# Designing a minibinder against Pandoravirus ribonuclease H

The site on this Pandoravirus ribonuclease H poses a problem of mixed chemistry. Valine, leucine and aromatic side chains lie among arginines and aspartates, so a binder has to cover greasy surface without stranding the charges beside it.

Target sequence: MATAGTRQTRTKRRWYAVRAGRQVGVFESWDEARASVAGHPGAAYRRFDDAESARAYVEGGRGTLTAPGTNVPLRVYVTVAPRVGVGAFRYGVYWGPGDPRNEAKALPGARQSERRAGLYAMERAVRAVAADRWVGPVEVCSDCSVAMVWARDYMPTWKANGWVTARGTEPVDVDILRALARAIDRASADVRFAYRLRADRSESLDAARHLASKKSAGGAAAPRMLAAGTSARSLSSS

Starting minibinder, 67 residues: MISFYKNDKLIKTFDSSDDLYLFLKKEYRKQAKKNGEPYDEEGMGEFVASYEKFLADGSPDIKIEFN

All structures and outcomes here are computed predictions, and none was checked at the bench. Each design was built on, and compared with, the best one so far, called the reference. Substitutions are always in the binder.

## Helix 1 and strand 3

The first design carried Ser17→Pro in helix 1, where the serine lay against the target's Tyr195. Against the starting reference, it was predicted to bind more weakly. The model could not place it with confidence, leaving the cause unclear.

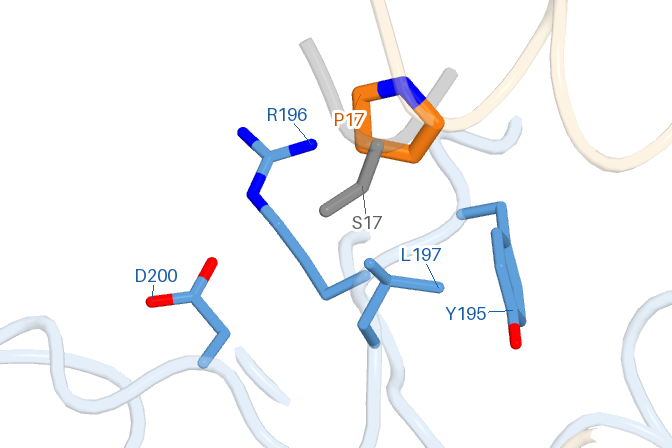
Ser17→Pro near the target's Tyr195 and Leu197, with the old side chain gray, the new one orange and target residues blue. Each close-up shows one of several predicted models, with close polar atoms joined by dashes; the discussion ignores those that don't recur across predictions.

Next came Pro38→Glu with Phe66→Val. The loop proline had no steady target contact, while the phenylalanine in strand 3 rested on the target's Leu197 and Ala199. Predicted binding decreased, and no reliable pose emerged. Valine may be too short to cover that patch, though the loop change could also have mattered.

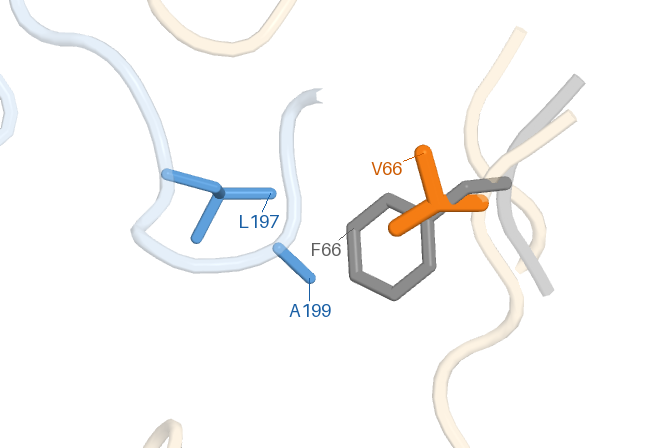
Phe66→Val, laid onto the earlier pose, beside the target's Leu197 and Ala199.

Phe66→Val was then paired with Met44→Arg in helix 2, where the methionine touched the target's Val149 and Tyr154. When this pair was modeled, the complex was strongly destabilized and its geometry uncertain. A charge against hydrophobic surface is a plausible cost, but arginine was never tried alone.

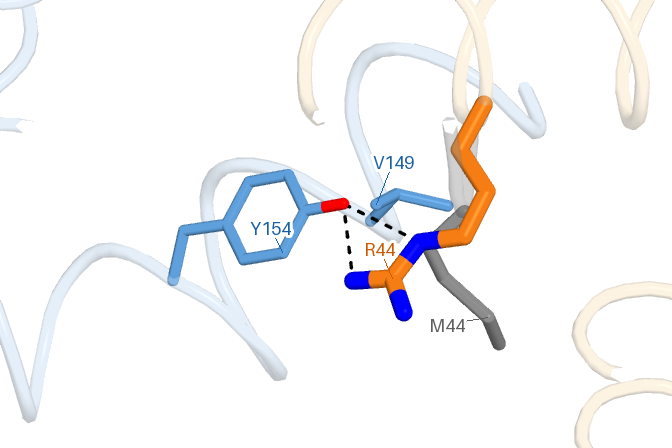
Met44→Arg with the target's Val149 and Tyr154.

Another design combined Asp18→Tyr and Leu22→Val in helix 1. The aspartate had a salt bridge to the target's Arg152 and a hydrogen bond to its Tyr195 backbone; the leucine had no regular partner. In short, much worse binding was expected. No dependable pose was found, and I would suspect the missing carboxylate without excluding the valine.

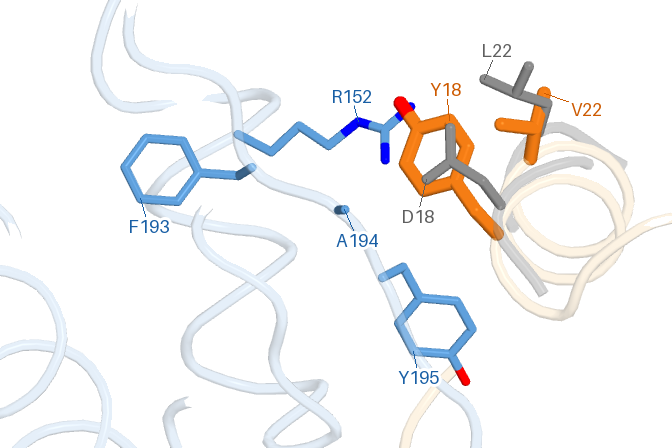
Asp18→Tyr and Leu22→Val, laid onto the earlier pose, near the target's Arg152 and Tyr195.

## Around the target's Tyr154 and Trp158

Tyr21→Asn came with Glu41→Trp. The tyrosine in helix 1 touched the target's Val149, Arg152, Asp153 and Tyr195, hydrogen-bonding to Asp153. The glutamate in helix 2 lay against the target's Tyr154, Trp158 and Thr165, with hydrogen bonds to Trp150, Trp158 and the Ala166 backbone. This variant was predicted to bind far more weakly than the reference and had no convincing placement. Two well-connected residues changed together, so either could be responsible.

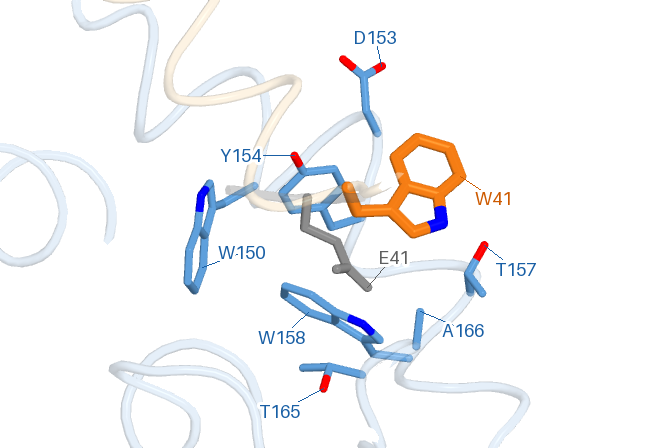
Glu41→Trp among the target's Trp150, Tyr154, Trp158 and Ala166.

Glu41→Ile altered the same glutamate, alongside Tyr39→Met at a loop residue that only grazed the target's Tyr154 and Ala166. Computed binding went down, again without a trustworthy pose. Isoleucine's side chain cannot accept hydrogen bonds, which may explain part of the drop.

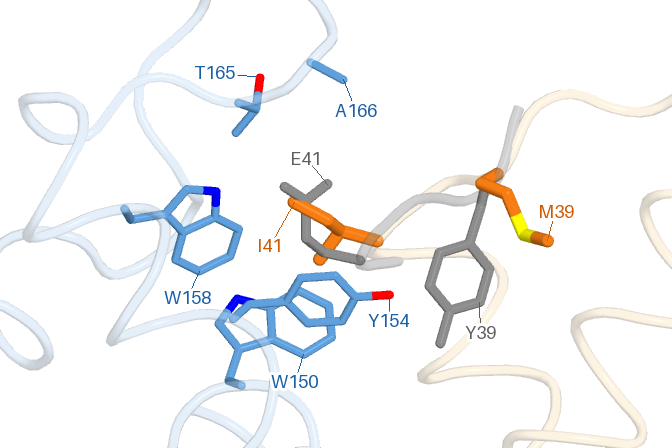
Glu41→Ile and Tyr39→Met near the target's Tyr154, Trp158 and Ala166.

## Strand 1 and the helical face

Ser17→Pro, at the contact with the target's Tyr195, returned with Phe4→Leu, at a strand 1 position with no steady target contact. The modeled complex was stabilized, and this became the reference. The pose shifted, and Pro17 touched both Tyr195 and Leu197. The binder's Tyr21 gave up contacts with Val149 and Arg152 and its bond to Asp153, bonding instead to Ser145 and the Arg196 backbone. Since proline alone had fared worse, Leu4, still without a target partner, perhaps changed how the fold presented helix 1.

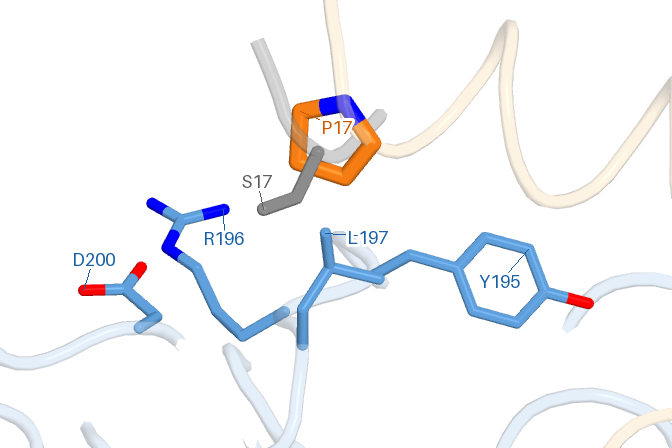
Ser17→Pro beside the target's Tyr195, Arg196 and Leu197.

Gly45→Ala followed in helix 2, where glycine just brushed the target's Val146 and Val149. The prediction, in brief, was better binding, and the alanine was kept. Its methyl group settled against Val149 and Trp150, and the binder's Glu42 gained a salt bridge to Arg115, although Tyr21 lost its two new hydrogen bonds and Tyr39 its contact with Tyr154. Alanine probably filled a small gap while steadying the helix.

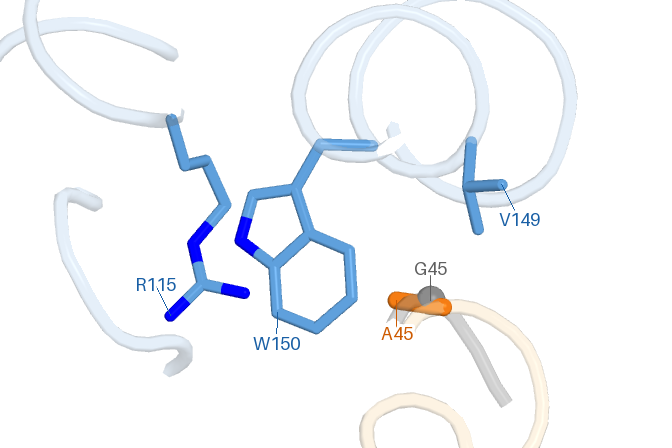
Gly45→Ala with the target's Arg115, Val149 and Trp150.

## The polar contacts

Glu52→Lys reversed a charge in helix 2, where the glutamate lay on the target's Leu197 and hydrogen-bonded to the Arg198 backbone. The variant was predicted to bind much more weakly than the reference, and could not be placed reliably. Lysine would presumably forfeit that bond and bring positive charge to an arginine-rich loop.

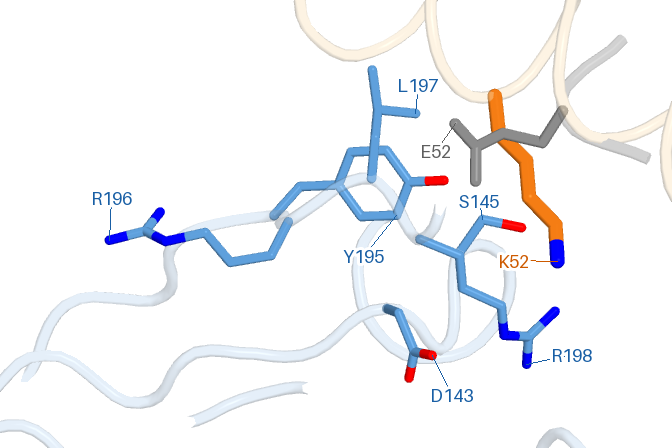
Glu52→Lys near the target's Arg196, Leu197 and Arg198.

Glu41→Ile was then tried alone. The glutamate now touched the target's Trp150, Tyr154, Trp158, Thr165 and Ala166, hydrogen-bonding to Trp158 and the Ala166 backbone. Predicted binding fell sharply. Isoleucine kept only the packing on Tyr154 and Trp158, suggesting that this pocket needs a hydrogen-bond acceptor despite its aromatic walls.

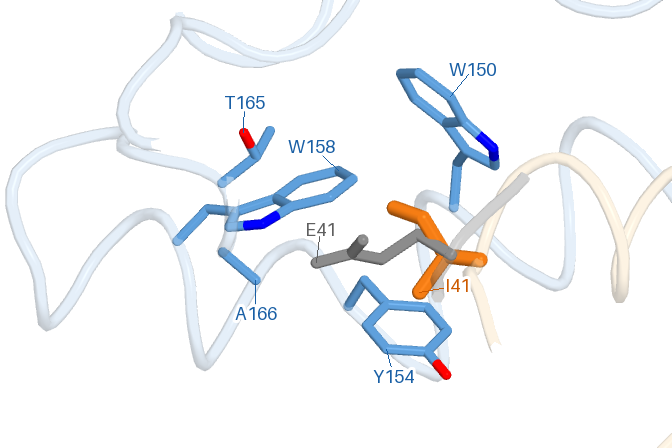
Glu41→Ile among the target's Trp150, Tyr154, Trp158, Thr165 and Ala166.

Asp18→Ser changed the residue salt-bridged to the target's Arg152. In the model, the complex was greatly destabilized, with no well-defined pose. Serine is polar but short and neutral, so the charge pair probably mattered, consistent with the earlier design containing Tyr18.

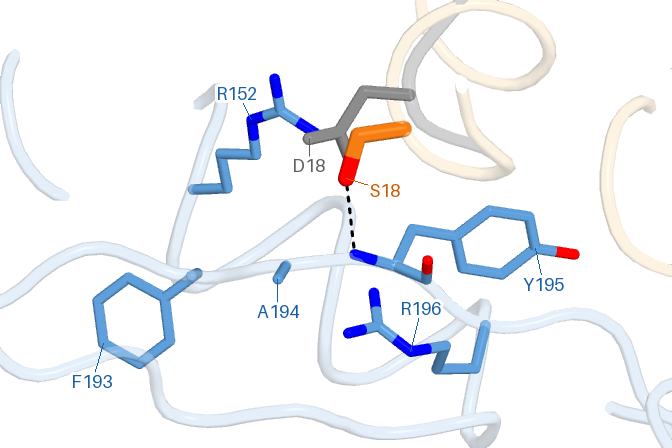
Asp18→Ser near the target's Arg152 and Tyr195.

## Packing along the helices

Pro17→Met replaced the ring resting on the target's Tyr195. The short version was far worse expected binding. Methionine reached Tyr195, Arg196 and Leu197, so the contacts do not explain the result. Proline's rigidity may have helped shape the start of helix 1 in this background.

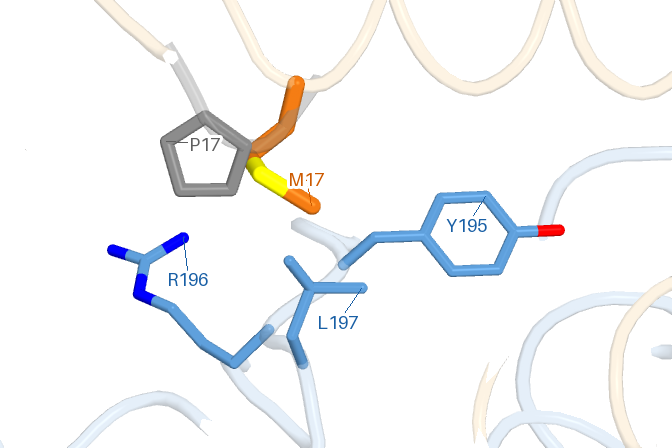
Pro17→Met with the target's Tyr195, Arg196 and Leu197.

Met44→Gln altered a side chain that by now touched only the target's Tyr154. Relative to the reference, it was predicted to bind more weakly. Glutamine touched Val149 and Tyr154 and hydrogen-bonded to Asp153 and Tyr154. Those bonds may not have repaid the cost of stripping water from an amide, which would also fit the result with arginine here.

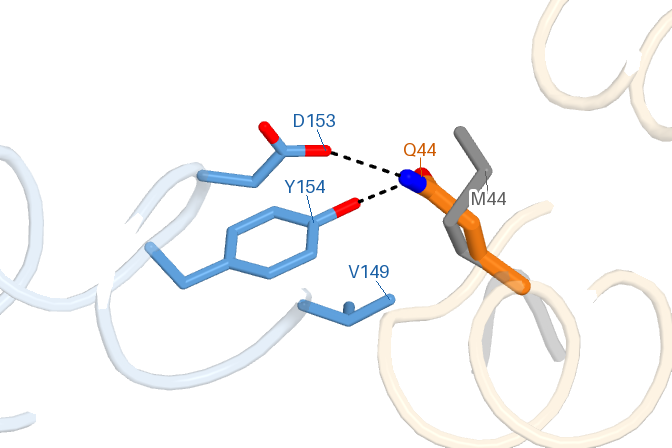
Met44→Gln beside the target's Val149, Asp153 and Tyr154.

Tyr21→Ile was combined with Leu22→Tyr. The old tyrosine lay against the target's Val149, Asp153 and Tyr195 and was again bonded to Asp153, while the leucine had no lasting contact. Computed binding increased, and both substitutions were carried forward. Ile21 packed on Tyr195 and Leu197, and Tyr22 had no steady partner. Elsewhere, the binder's Tyr39 met Tyr154 and Ala166, and its Glu42 met Val172. A compact hydrophobe may have seated helix 1 better, but the two substitutions cannot be separated.

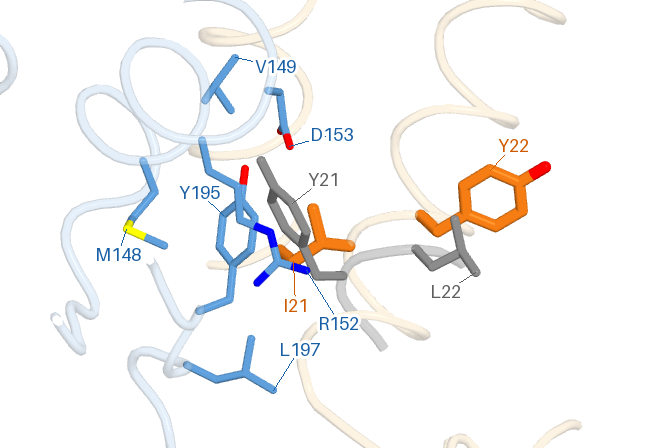
Tyr21→Ile and Leu22→Tyr near the target's Arg152, Asp153, Tyr195 and Leu197.

Lys25→Phe in helix 1 came with Ala56→Glu in helix 2. The lysine was salt-bridged to the target's Asp153, and the alanine touched its Arg198 and Ala199. Modeling showed a stabilized complex, making this the reference. Phe25 packed on Val149 and Asp153, while Glu56 formed salt bridges to Arg198 and Arg201. As the pose shifted, the binder's Asp18 regained its bond to the Tyr195 backbone and Tyr22 bonded to Arg152, though Glu42 left Val172 and Lys53 stopped packing on Arg198. Hydrophobic cover and charge pairing could each have contributed.

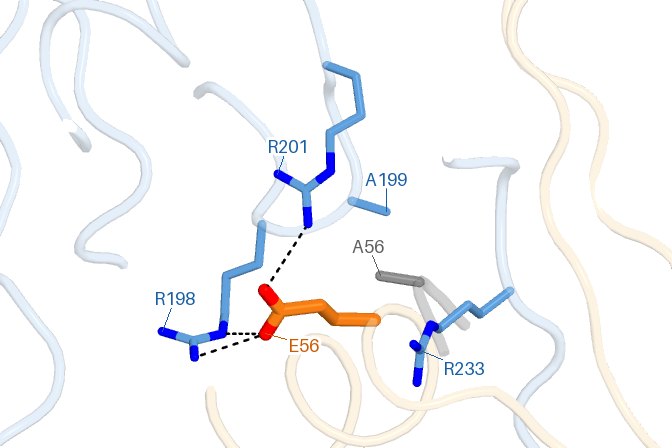
Ala56→Glu with the target's Arg198, Ala199 and Arg201.

## What the site asks of a binder

That last design was the best overall, with a confidently modeled interface and far better predicted binding than the start. It retained Phe4→Leu, Ser17→Pro, Tyr21→Ile, Leu22→Tyr, Lys25→Phe, Gly45→Ala and Ala56→Glu.

Final sequence: MISLYKNDKLIKTFDSPDDLIYFLFKEYRKQAKKNGEPYDEEGMAEFVASYEKFLEDGSPDIKIEFN

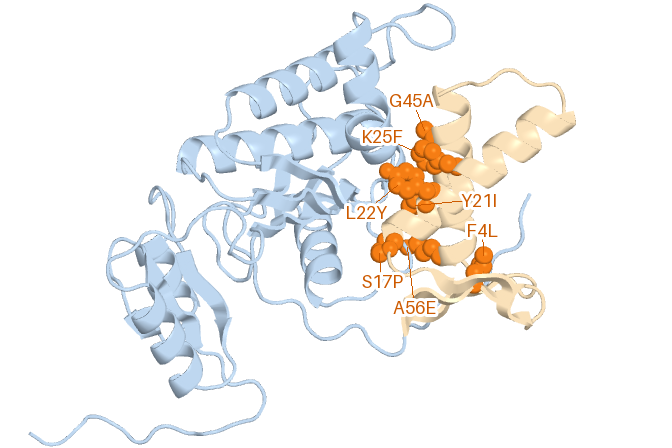
The final complex, with the target pale blue, the binder pale orange and side chains that differ from the start as orange spheres.

The predictions favor well-placed acids on the binder: Asp18 against the target's Arg152, Glu41 bonded to Trp158 and the Ala166 backbone, and Glu52 at the Arg198 backbone. Glu56 suited Arg198 and Arg201, though it was never tested alone.

Between these anchors, they favor nonpolar side chains. Binder Ala45 fitted against the target's Val149 and Trp150, and Pro17, in the Leu4 background, against Tyr195 and Leu197. With less direct evidence, Ile21 suited that same patch, Phe25 suited Val149, and Phe66 suited Leu197 and Ala199.

The models argue against removing the acids at binder positions 18, 41 and 52, putting a polar residue at 44, or replacing Pro17 with a long, flexible chain. Extra contacts alone did not ensure better predicted binding.